# Fitting a nanobody to a bacterial DNA topoisomerase I

How do you cover a small greasy patch when it is surrounded by charges? A binder has to bury the nonpolar surface while leaving each nearby polar group either a partner or access to water. That was the problem at this site on DNA topoisomerase I from Flavobacteriaceae.

The target sequence, possibly a single domain: MKRVGTCPICNKGELLEFEDKFQCNFVENNKQLCNFFIYKSYSKKIITPEMLFDLLHNYETKIYSDFVDDKGEKFEAALKIVHGYINYKFGNQIVDNVKCVNCDGEILRTKQGWGCENYFNRKCGMFIYRSYNGTVMTEDIVRLLVTGNYTPFLNFTSKQGINFQAKLFVNDSTFQVQFDYSLGDCPKCSGTVLKMEKFFGCTNYLSDIKCDFIIWPSIFDYNLSFIDVEILLRGDQTDVKSFRWKDKNFEGRLSLDENFKCKVS

The starting nanobody: EVQLVESGGGLVQPGRSLTLSCAASGFDFEYDPMGWYRQAPGKQRELVAAILLGFIDYADSVKGRFTISRDNAKNSIYLQMNSLRPEDTALYYCAAERRKRNSKTYWGQGTQVTVSS

Numbering ran sequentially along each chain, with no antibody scheme. Every structure here, and every shift in binding, came from computation and was never checked by experiment. We compared each variant with the working design, meaning the best one up to that point.

## G54Y

The first change put tyrosine at Gly54 in the nanobody's CDR2, where the backbone hydrogen-bonded to target Asp140. The predicted effect was strongly negative. No reliable binding pose emerged, perhaps because a ring could not fit where the backbone came so close to the target.

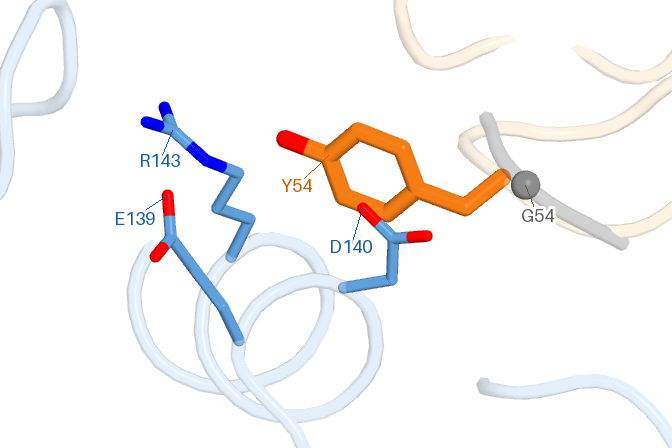
G54Y overlaid on the earlier pose near target Glu139, Asp140 and Arg143, with the old residue gray, the new orange and the target's blue. Only one of the repeated predictions is pictured each time, with dashes for its possible hydrogen bonds; only those that persist from model to model count as bonds in the text.

## E97W

In CDR3, Glu97 only grazed target Arg234. Replacing it with tryptophan had a large negative predicted effect. The complex could not be modelled with confidence; added bulk and the loss of an acid near arginine were both plausible causes.

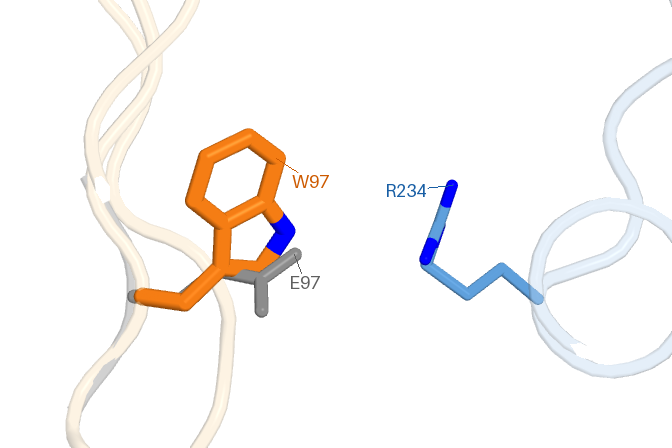
E97W overlaid on the earlier pose, beside target Arg234.

## G54S

Binder Gly54, with its backbone bond to target Asp140, now became serine. The predicted effect was positive, and G54S entered the working design. Serine kept the backbone bond and added its own hydrogen bond to Asp140. Its hydroxyl was apparently small enough to reach the carboxylate without crowding it.

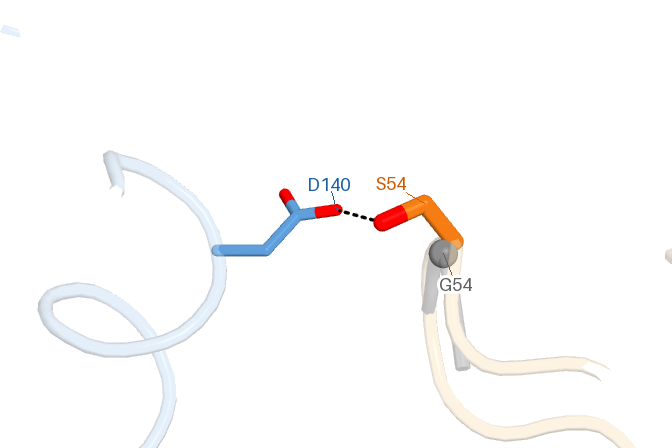
G54S beside target Asp140.

## D57N

Asp57 in CDR2, which brushed target Ile227, was changed to its amide, asparagine. This gave a positive predicted effect and was carried forward. Asn57 still only brushed Ile227, but binder Arg101 gained a salt bridge to target Asp172. Shedding a charge near nonpolar surface may have helped, though the local contacts did not settle it.

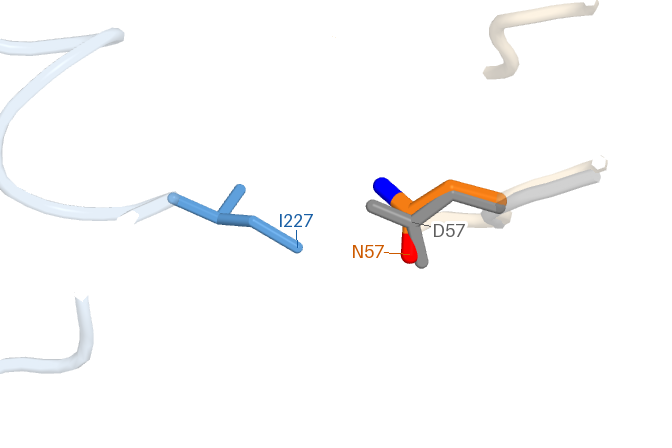
D57N beside target Ile227.

## D32Y

Tyrosine replaced Asp32, a CDR1 residue in faint contact with target Asn149. The predicted effect came out negative. The ring found no lasting partner, binder Gln44 lost a backbone hydrogen bond to target Gln237, and the Arg101 bridge disappeared. Such distant losses suggested that the nanobody had shifted.

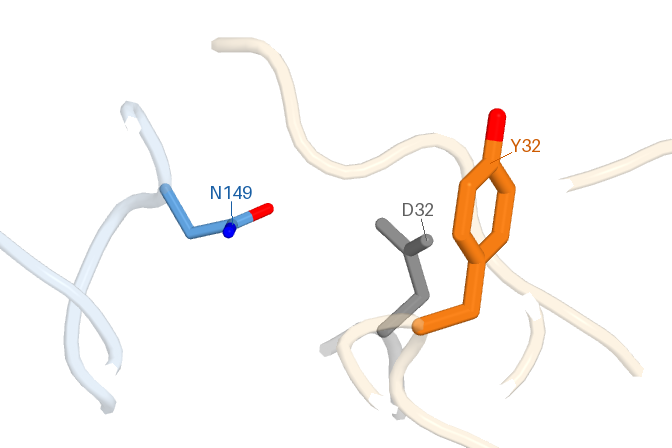
D32Y near target Asn149.

## D32N and K100R

This variant changed binder Asp32, at the edge of target Asn149, to asparagine, and CDR3's Lys100, which skimmed target Thr147 through Tyr150, to arginine. Together they had a negative predicted effect. Asn32 kept its faint contact, while Arg100 grazed only Tyr150. Neither change could be blamed alone.

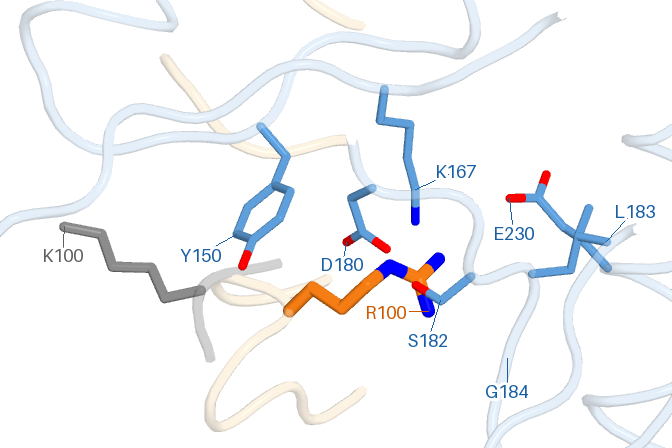
K100R with target residues including Tyr150, Lys167 and Asp180.

## L53F and F55A

In CDR2, Leu53 rested against target Asp140 and Leu144, and Phe55 against target Pro152. They became phenylalanine and alanine, respectively. The predicted effect was sharply negative, and no dependable pose was found. Enlarging one side chain while shortening the other probably spoiled a close fit, although either might have sufficed.

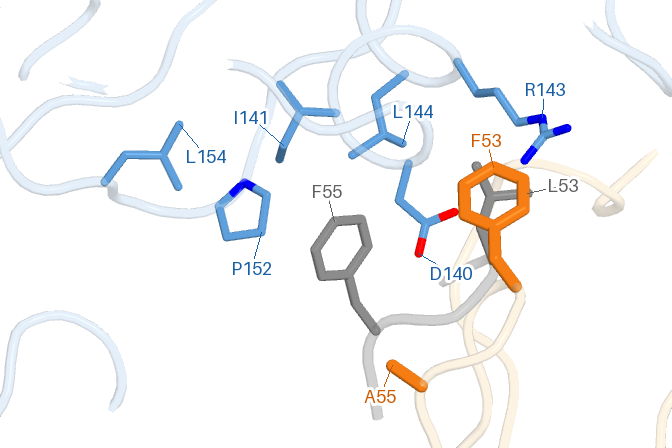
L53F and F55A with target residues including Asp140, Leu144 and Pro152.

## S54G and A59S

Binder Ser54, hydrogen-bonded to target Asp140, went back to glycine, while Ala59, lying against target Asp239, became serine. For this pair, the predicted effect was negative. Ser59 maintained its packing, but the side-chain bond to Asp140 was gone, as was the binder's Arg101 bridge. That agreed with the earlier glycine and serine comparison, leaving the contribution of A59S unknown.

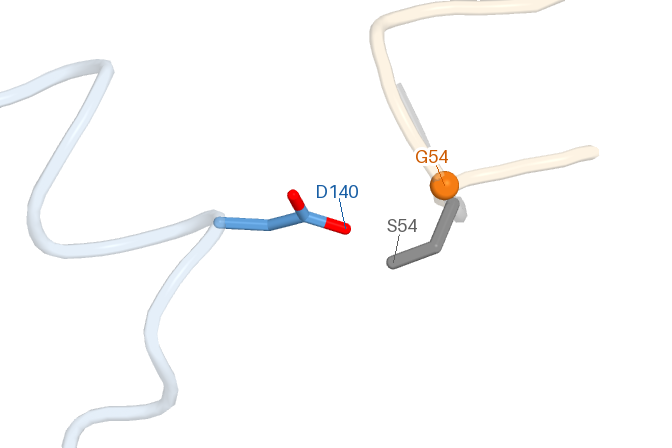
S54G beside target Asp140.

## E97Y

By now, binder Glu97 formed a salt bridge with target Arg234. Tyrosine took its place, with a negative predicted effect. The ring made only glancing contact with Arg234, and the binder's Arg101 bridge was lost too. An aromatic ring can stack on arginine, but here it seemed a poor substitute for an opposite charge.

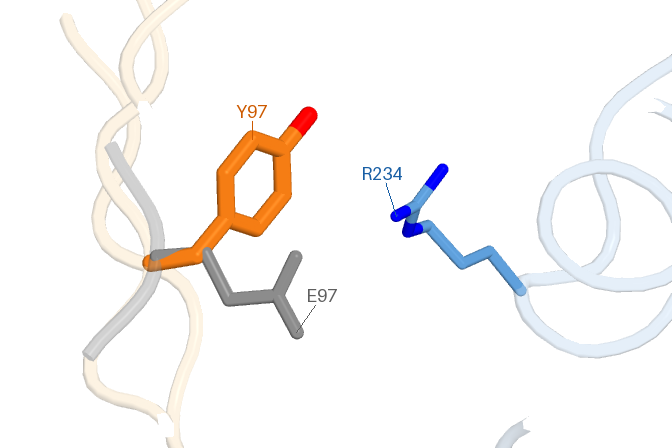
E97Y beside target Arg234.

## Y31N

Tyr31 in CDR1 lay across Arg143, Leu144 and Thr147 on a target helix. When it became asparagine, the predicted effect was strongly negative. Asn31 scarcely reached those residues, although binder Lys100 gained a hydrogen bond to the Thr147 backbone. The short polar side chain probably left the helix poorly covered.

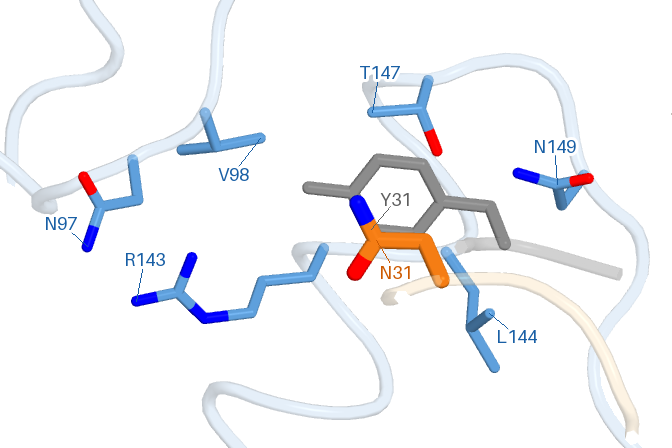
Y31N with target residues including Arg143, Leu144 and Thr147.

## E97L

Next, leucine replaced binder Glu97, the salt-bridge partner of target Arg234. A negative predicted effect followed. Leucine held no stable contact with the target, which, alongside the tryptophan and tyrosine variants, pointed to the charge as the useful feature.

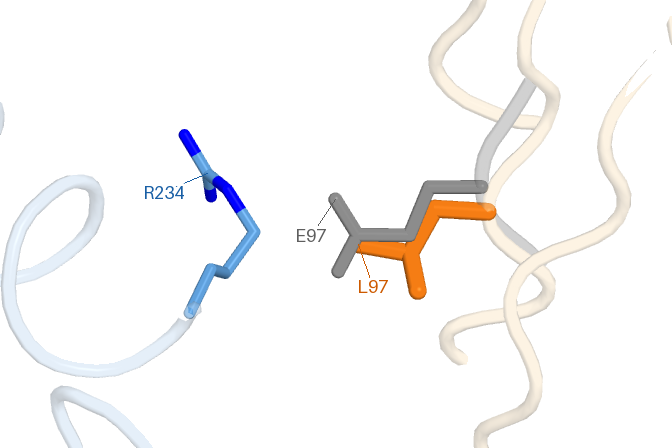
E97L near target Arg234.

## A59H

Binder Ala59, tucked against target Asp239, was changed to histidine. The predicted effect was negative by a wide margin. With no trustworthy pose to inspect, we could only suspect that a space suited to a methyl group was too tight for a ring.

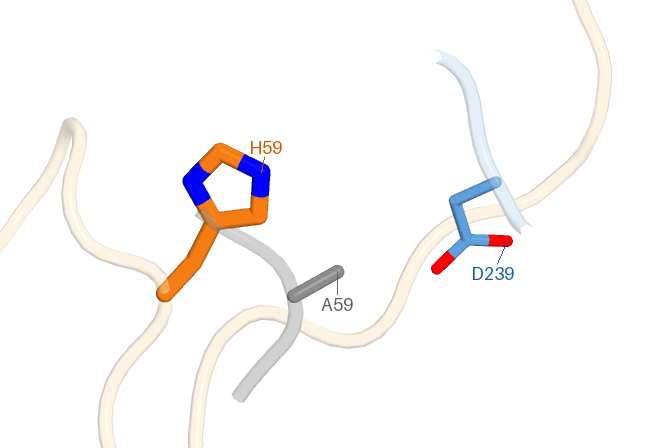
A59H beside target Asp239.

## E30I and P33E

Neither Glu30 nor Pro33 in CDR1 touched the target consistently. They became isoleucine and glutamate, respectively. The predicted effect was positive, and both changes joined the working design.

The new residues made no lasting contacts either. Instead, Arg99 in CDR3 settled against target Asn149 and hydrogen-bonded to the backbone of target Tyr150, while the binder's Arg101 bridge was lost. The benefit therefore looked indirect, perhaps arising from a rearrangement of the binder's loops.

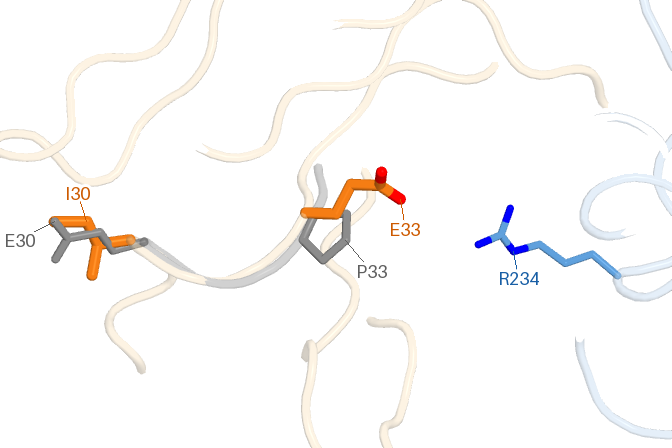
E30I and P33E, with target Arg234.

## L52Y and S54G

Binder Leu52, packed against target Leu144 and Pro152, became tyrosine, and its CDR2 neighbor Ser54, bonded to target Asp140, became glycine. The predicted effect was heavily negative, with no reliable pose. Crowding may have compounded the loss of the serine hydroxyl, but L52Y was never tested alone.

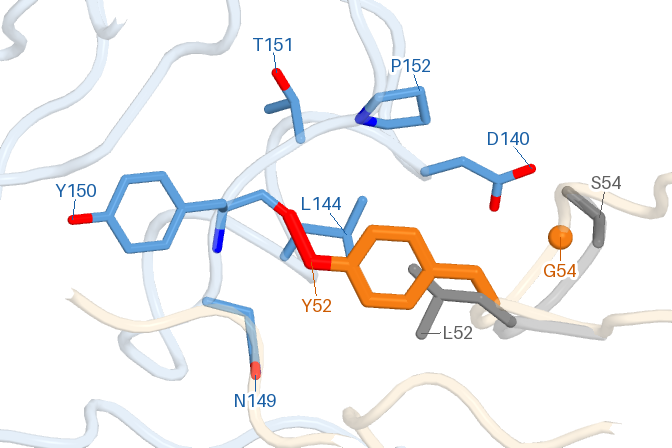
L52Y and S54G with target residues including Asp140, Leu144 and Pro152.

## I30E

Binder Ile30, which had no regular target partner, was returned to glutamate. The predicted effect was essentially neutral, so the working design kept isoleucine. Glu30 found no partner either. Because this variant retained Glu33, it implied that P33E had supplied the gain seen when the two changes came together.

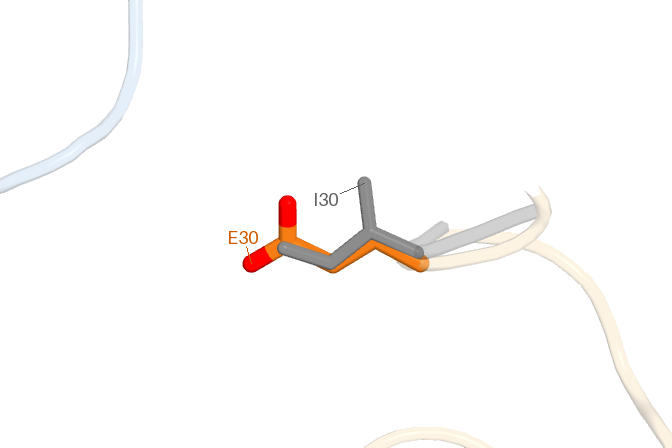
I30E, with no target residue near enough to draw.

## Y31D

Binder Tyr31 now hydrogen-bonded to the backbone of target Asn97, besides covering target Arg143, Leu144 and Thr147. Aspartate in its place gave a negative predicted effect. Asp31 formed a salt bridge with Arg143 but gave up the packing and the bond to Asn97. The bridge may explain why it cost less than asparagine had.

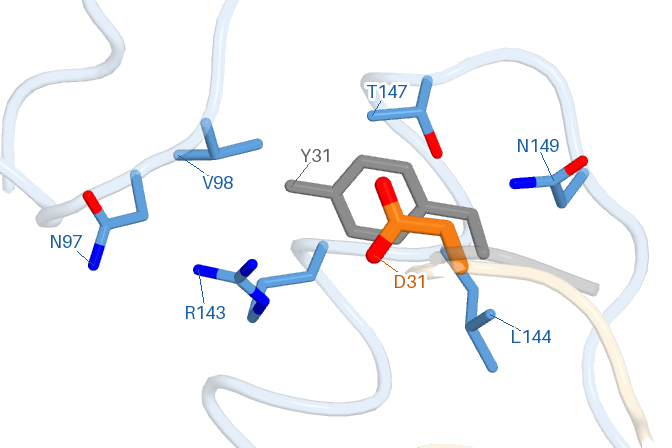
Y31D with target residues including Asn97, Arg143 and Thr147.

## Y31L

The same Tyr31, bonded to target Asn97 and covering the helix, became leucine. The predicted effect was about neutral, and tyrosine stayed. Leu31 lost the hydrogen bond but nestled against target Val98 and Thr147, suggesting that nonpolar bulk mattered more than the hydroxyl.

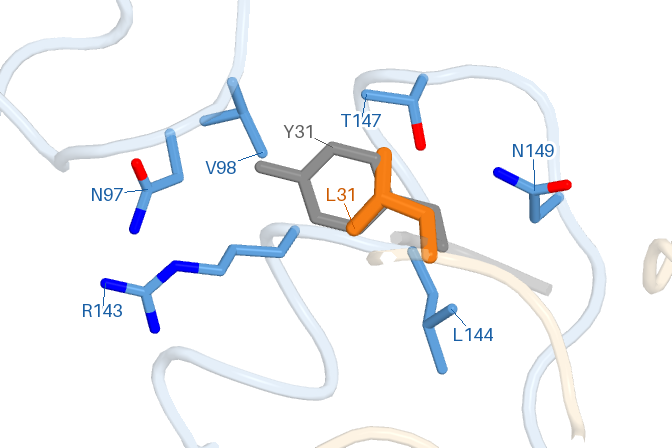
Y31L with target residues including Val98 and Thr147.

## What this target wanted

The best design carried E30I, P33E, G54S and D57N, with a strongly positive predicted effect relative to the start and a confidently modelled interface.

Its sequence: EVQLVESGGGLVQPGRSLTLSCAASGFDFIYDEMGWYRQAPGKQRELVAAILLSFINYADSVKGRFTISRDNAKNSIYLQMNSLRPEDTALYYCAAERRKRNSKTYWGQGTQVTVSS

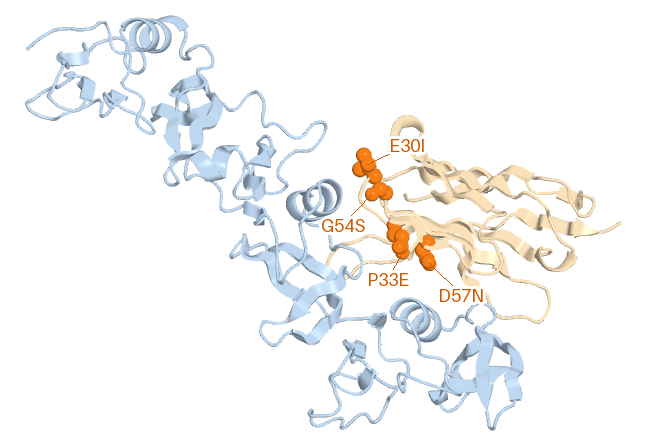
The final complex, with the target pale blue, the binder pale orange and the changed side chains as orange spheres.

The predictions favored nonpolar cover around target Leu144, Thr147 and Pro152, supplied by binder Leu52, Leu53, Phe55 and a tyrosine or leucine at 31. Around that patch they favored matched polar partners: Ser54 for target Asp140, and Glu97 for target Arg234. Binder Asn57 and Glu33 seemed to help indirectly. Binder Arg99 and Lys100 bonded to target backbone, while framework residues 44 to 47, 60 and 61 extended the interface.

By these predictions, the changes to avoid were rings at binder positions 54 and 59, short polar residues at 31, and loss of the acid at 97. Variants that replaced Asp32 or reshaped the nonpolar side chains of CDR2 were also disfavored.